The target is a DtxR family iron (metal) dependent repressor from Thermocladium.

Target sequence: MLPSISRRELSYLLVIMNLSEESGKASISKIAKSIGVSPPSAYEEVNHLEKKSLVEKDVDGVTVTNEGRKAVSLLLSSHRIIETWLKNLGFTDEEACNLASQFDEYVPIQVVERLFDSLGKPSKCPHGLPIESPSQS

Starting minibinder sequence: NKYRRRFIIRLKVNGKPFELPAGVAGKSKKEAKQAIKAMYLLIAYAYAPPEEREEALKKAKEAAKEFLKKQ

Modelled complex:
Amino acid sequence: MLPSISRRELSYLLVIMNLSEESGKASISKIAKSIGVSPPSAYEEVNHLEKKSLVEKDVDGVTVTNEGRKAVSLLLSSHRIIETWLKNLGFTDEEACNLASQFDEYVPIQVVERLFDSLGKPSKCPHGLPIESPSQS
Amino acid sequence: NKYRRRFIIRLKVNGKPFELPAGVAGKSKKEAKQAIKAMYLLIAYAYAPPEEREEALKKAKEAAKEFLKKQ
């Protein structure tokens, strides 16, 4: 099974989460400005995310659902696990991040789980960020 | 990223055939090819039996040197 979100969806969810923490809500205009797209484009993508139950819209703005938070955590864990392996091959932090970004959304979760186990279940990525097990929420 | 490719990786897990839908995205054909190679090396390492794991890592390190030389 592939991860449930793409990197474009990840970018939106991270922006919405960050804006919600700063101001209590994420408006379409603030989302568009942070992503660097037009408000209509941001509106269309937010509607897409809502159809996938990853966000909720209300009169005060956009928030990320529990399912959206789980999907973000899963792709971030995949990215960090893949980076860890690439660092073991001799890539720098920047090289590992850039290379992992090119395919992490396309690596099936069962492969990431296998890789995580083969690496000895590392607790932190090369950037010092925690790694959560891909087999749990 | 204007170079997107989807493909199926075919391998055996515990002697049984297993297919993985996969893909890559890159800014150039070169980046996409590098990502494909990295993904194949990752899968080979992830599925290596414990007794073959160090050899699989050694092979992956040797292949990674080729990526660095092409800079």
């Amino acid at each position: 099974m592939l991860p449930s979100i793409s990197r474009r969806e990840l970018s939106y969810l991270l922006v919405i989460m960050n804006l919600s923490e700063e101001s209590g809500k994420a408006s379409i205009s603030k989302i568009a400005k942070s992503i660097g797209v037009s408000p209509p484009s941001a509106y269309e993508e937010v509607n897409h995310l809502e159809k996938k139950s990853l966000v909720e819209k209300d009169v005060d703005g956009v928030t990320v659902t529990n399912e959206g938070r789980k999907a973000v955590s899963l792709l971030l864990s995949s990215h960090r696990i893949i980076e860890t392996w690439l660092k073991n091959l001799g890539f720098t932090d920047e090289e590992a991040c850039n290379l992992a970004s090119q395919f992490d959304e396309y690596v099936p979760i069962q492969v990431v789980e296998r890789l995580f186990d083969s690496l000895g279940k590392p607790s932190k990525c090369p950037h010092g960020l925690p790694i959560e097990s891909p087999s749990q929420s | 990223n204007k170079y997107r490719r989807r493909f199926i990786i075919r391998l055996k897990v515990n002697g049984k055939p297993f297919e993985l839908p996969a893909g890559v995205a890159g800014k150039s054909k070169k980046e996409a090819k590098q990502a494909i190679k990295a993904m194949y090396l990752l899968i080979a390492y992830a599925y290596a039996p414990p007794e073959e794991r160090e050899e699989a890592l050694k092979k992956a390190k040797e292949a990674a040197k080729e990526f660095l030389k092409k800079q």

All structures and binding outcomes here are computed predictions, and none has been measured.

The first design makes A46Y in the starting binder, which serves as the template until a design improves on it. The result is a large predicted loss of binding. In the binder's first helix, A46 lies against target R114 and L115, while its backbone hydrogen-bonds to target R114 and S118. With tyrosine, the binder cannot be placed reliably, probably because so close an approach leaves no room for a ring.

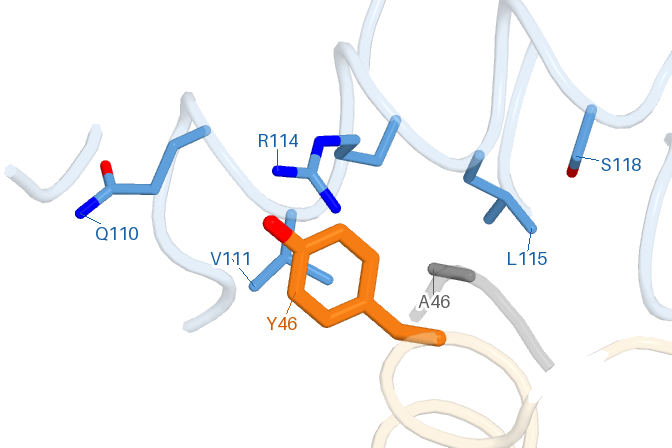
Binder A46Y with target Q110, V111, R114, L115 and S118, showing the old side chain in gray, the new in orange and target residues in blue. These views use one predicted model apiece and draw its polar contacts as dashes; some don't hold up in repeat predictions, and the text doesn't count them.

Y47F, at the next binder position, leaves predicted binding about the same, and the template stays. Either ring rests on target V111 and R114, suggesting that the hydroxyl adds little. Some nearby contacts lapse, including that of binder L41 with target W85, at no evident cost.

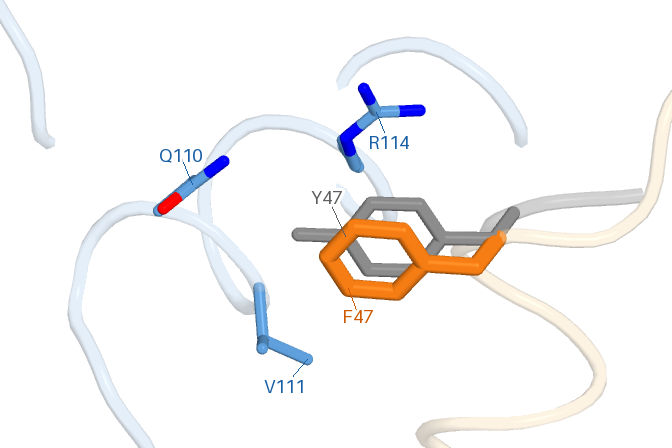
Binder Y47F with target Q110, V111 and R114.

M39F+A46L is predicted to weaken binding sharply. In the template's first helix, M39 meets target F103 and V107, and A46 sits against target R114 and L115. With both mutations, no dependable complex emerges. Crowding at binder position 46 would fit the A46Y result, though M39F may share the blame.

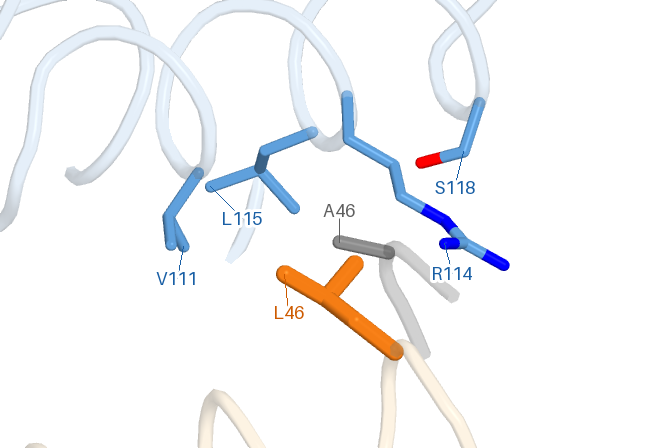
Binder A46L with target V111, R114, L115 and S118.

A46Y+A60V also gives a large predicted loss. Binder A60, in the second helix, originally touches target L89, but the new binding mode is too uncertain to read. Since A46Y is damaging alone, this shows only that the valine does not rescue it.

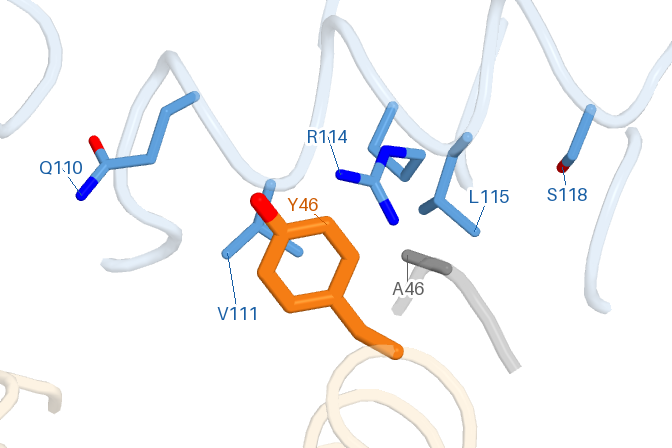
Binder A46Y, from A46Y+A60V, with target Q110, V111, R114, L115 and S118.

With L42Y, predicted binding falls steeply. Binder L42 reaches from the first helix into a hydrophobic patch formed by target I82, W85, F103 and L115. Tyrosine leaves the binder without a convincing placement, perhaps because its rigid ring and polar hydroxyl fit poorly among these side chains.

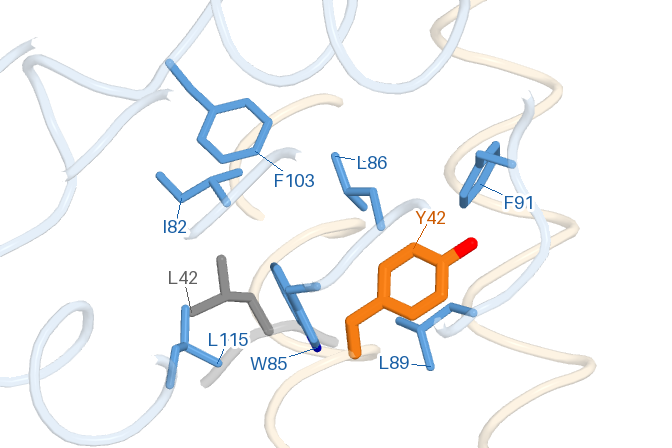
Binder L42Y with target I82, W85, L86, L89, F91, F103 and L115.

The neighboring mutation I43K brings a large predicted loss. Binder I43 only grazes target V111, yet with lysine the modelled complex becomes unreliable. So faint a contact does not explain the result, although a charge beside the hydrophobic interface may be costly.

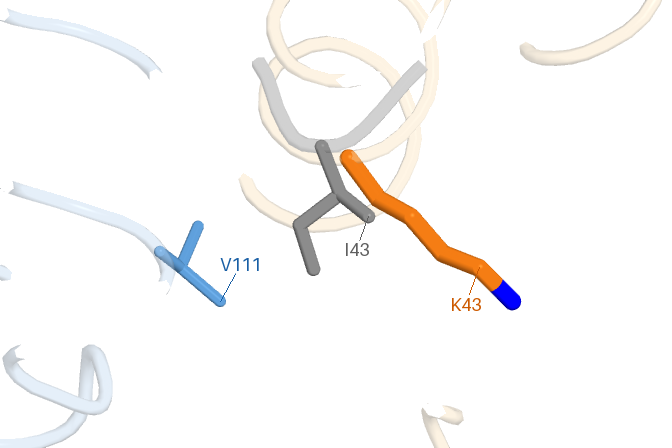
Binder I43K with target V111.

R4I, in a loop near the binder's amino terminus, makes little predicted difference and is not kept. Arginine and isoleucine each just brush target Y106, so this template seems to draw little from either side chain.

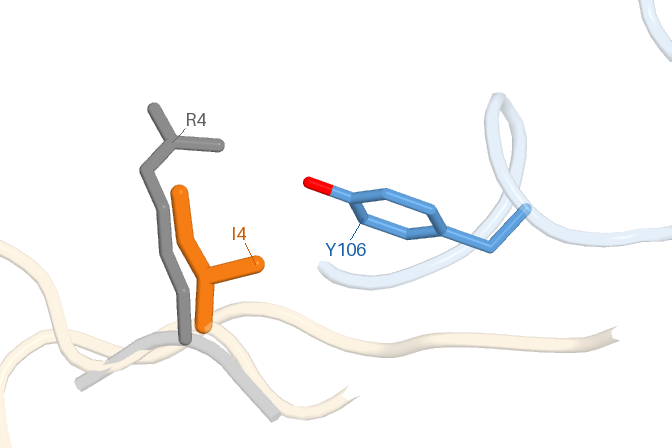
Binder R4I with target Y106.

For L68I, in the binder's second helix, the prediction is essentially unchanged, and the template keeps leucine. Both isomers lie against target F91, a contact that apparently tolerates either branching pattern.

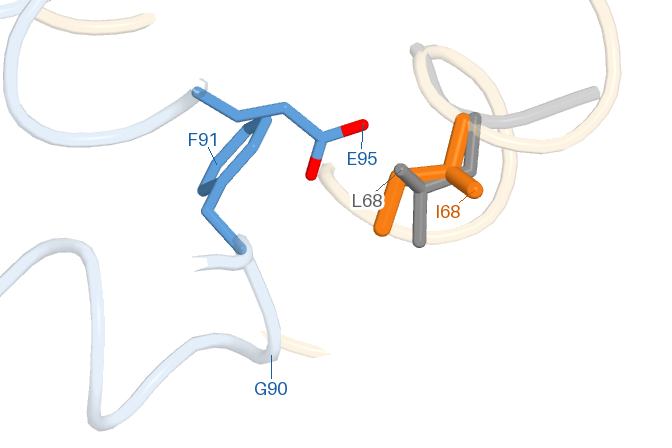
Binder L68I with target G90, F91 and E95.

L20D is predicted to weaken binding. From the binder's second strand, leucine covers target P108 and V111, whereas aspartate scarcely reaches P108. A short, charged side chain is presumably a poor match for this nonpolar surface. Binder F18 picks up target V111, and binder V24 and A25 engage target Y106, but other contacts disappear, including the backbone hydrogen bond between binder A25 and target Q102.

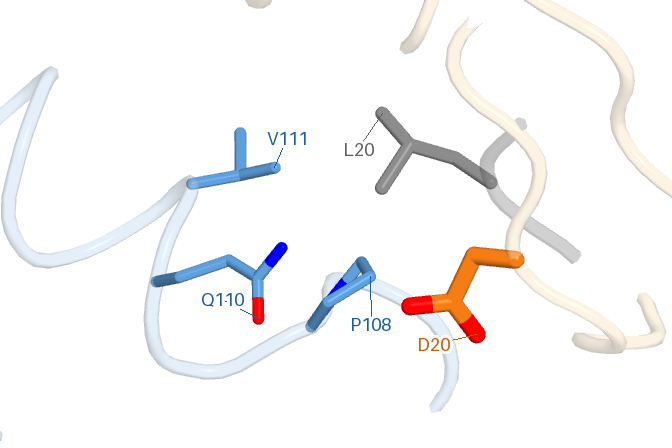
Binder L20D with target P108, Q110 and V111.

A35L+Y45W enlarges two residues of the binder's first helix and produces a predicted loss. Position 35 trades target Q102 for F103 and Y106. Tryptophan at 45 keeps target W85, L115 and S118 and adds L119, but gives up tyrosine's hydrogen bond to the S118 backbone. Binder R53 gains a hydrogen bond to target S118, while binder A25 loses its bond to target Q102. The added bulk may shift the binder's seating, though neither mutation can be singled out.

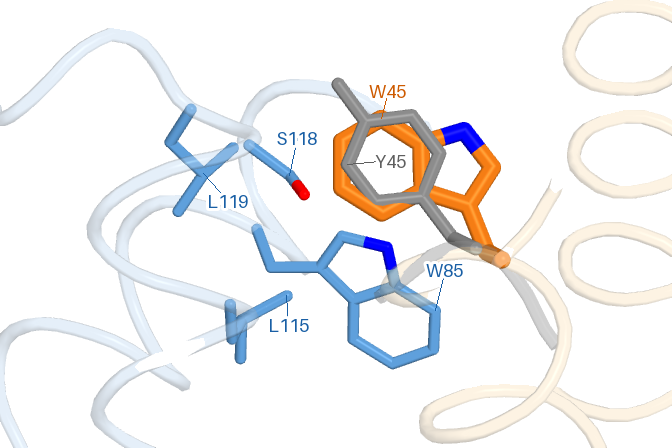
Binder Y45W with target W85, L115, S118 and L119.

L42K+F67W is predicted to weaken binding greatly. The template's L42 occupies the patch around target I82 and W85, and its F67, in the second helix, leans on target F91. The new design has no trustworthy bound arrangement. The cost of burying lysine's charge is a plausible cause, consistent with the sensitivity seen in L42Y, but the tryptophan's part is unknown.

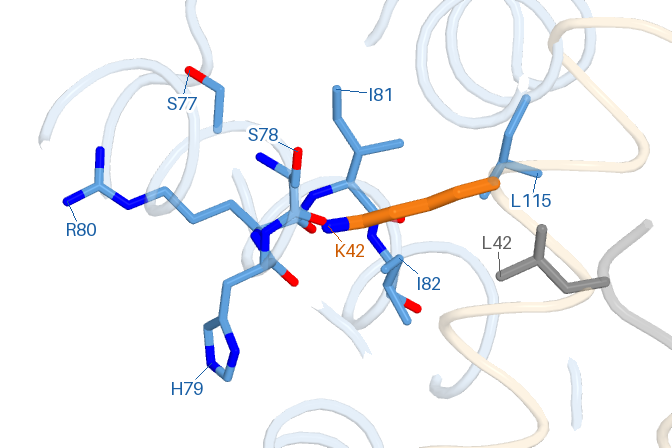
Binder L42K, superimposed on the template's pose, with target S77, S78, H79, R80, I81, I82 and L115.

E31T+A38L, both in the binder's first helix, yields a predicted gain and becomes the template. Threonine settles against target Q102, which glutamate hardly reached. Leucine retains alanine's contacts with target L99 and F103 and extends to L86. It may fill hydrophobic space that alanine left empty, but either mutation could be responsible for the gain.

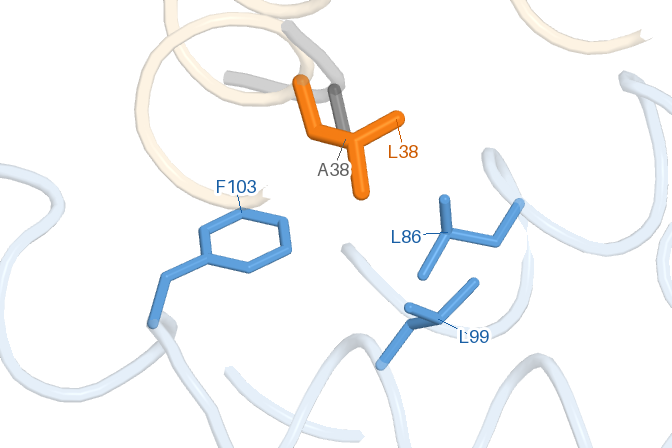
Binder A38L with target L86, L99 and F103.

On this new template, A25I is predicted to be roughly neutral and is not carried forward. This binder loop residue touches target Y106 as either alanine or isoleucine, so the larger side chain finds no additional partner.

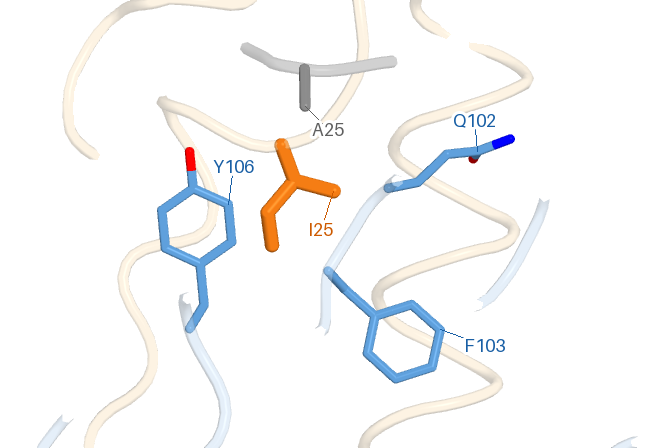
Binder A25I with target Q102, F103 and Y106, the template superimposed on the new pose.

M39Q is predicted to strengthen binding and joins the template. Glutamine lies against target F103 and V107 just as methionine did, so its own partners do not explain the gain. Elsewhere, binder R4 now hydrogen-bonds to target Y106, and binder P21 takes over from L20 at target P108. Binder L38 exchanges target F103 for F91, and binder T31 leaves target Q102. Glutamine, similar in length to methionine but polar, may let the first helix settle a little differently.

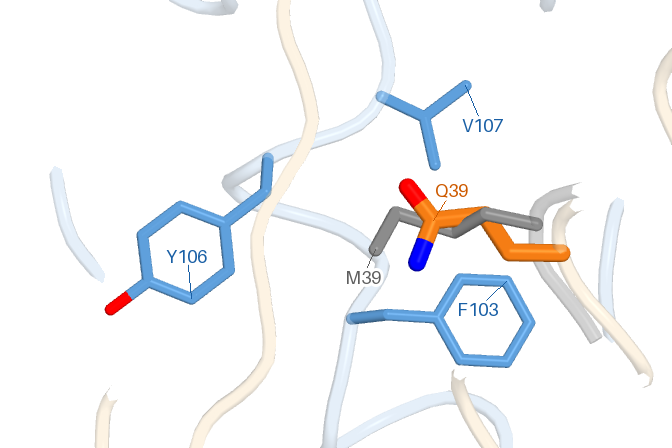
Binder M39Q with target F103, Y106 and V107.

Predicted binding holds about level with L41F, so the template is retained. Both side chains reach from the binder's first helix to target W85, and an aromatic ring offers no apparent advantage. Meanwhile, binder L68 gains contact with target G90 and binder L38 loses target L86.

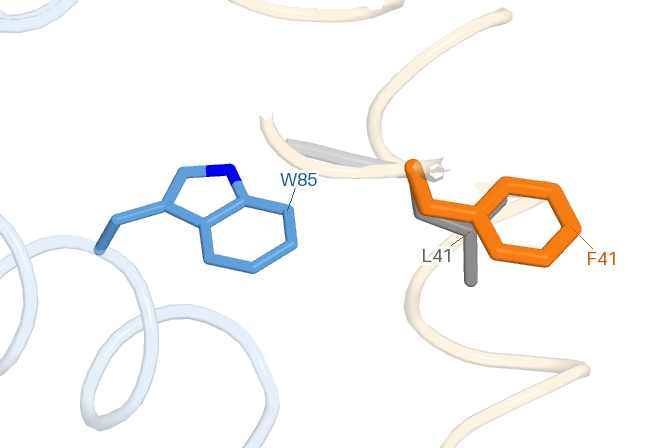
Binder L41F with target W85.

L57I, in the binder's second helix, gives a predicted gain and is adopted. Leucine only skims target W85 and L89, and isoleucine has no consistent target contact, so the effect is probably indirect, perhaps through packing within the binder. New contacts join binder A25 to target Q102, binder Q34 to target L99, and binder L38 to target W85. Binder L42 lets go of target F103, while target S118 loses its contact with binder R53 and its hydrogen bond with binder Y45.

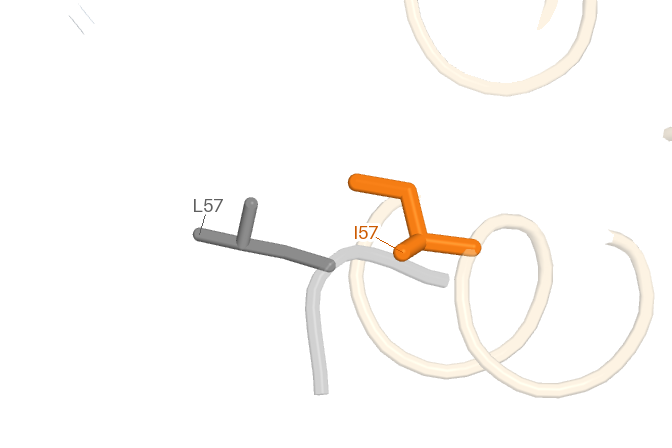
Binder L57I, the template superimposed on the new pose, with no target residue near enough to draw.

The best design overall is therefore E31T+A38L+M39Q+L57I, with a confidently modelled interface and a large predicted gain over the start.

Final sequence: NKYRRRFIIRLKVNGKPFELPAGVAGKSKKTAKQAIKLQYLLIAYAYAPPEEREEAIKKAKEAAKEFLKKQ

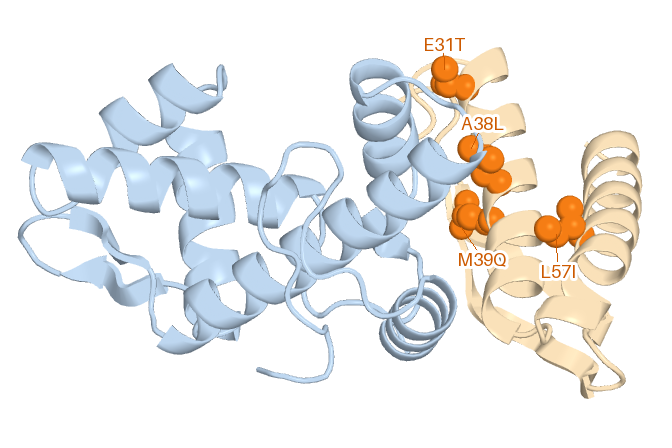
The final complex, with the target pale blue, the binder pale orange and the side chains that differ from the start as orange spheres.

Against this target, the predictions favor a helix that lays well-sized nonpolar side chains on the hydrophobic surface around target W85, F103 and L115. Leucines at binder positions 38 and 42 form the center: the first meets target W85, L86, F91, L99 and F103, and the second meets target I82, W85 and L115. Alanine at binder position 46 appears to let the backbone approach target R114 and S118. The flanking rings, binder Y45 and Y47, cover the surface around target L115 and V111 respectively.

Around this center, the predictions prefer glutamine to methionine at binder position 39, leucine to aspartate at 20, and isoleucine to leucine at 57. Binder R4 and R6 engage target Y106, and binder A25 pairs its backbone with target Q102. Binder T31 and L38 are supported only as a pair, while conservative swaps at 41, 47 and 68 make little difference. The changes to avoid in the binder are bulk at 46, tyrosine and probably lysine at 42, aspartate at 20, lysine at 43, and the combined enlargement A35L+Y45W.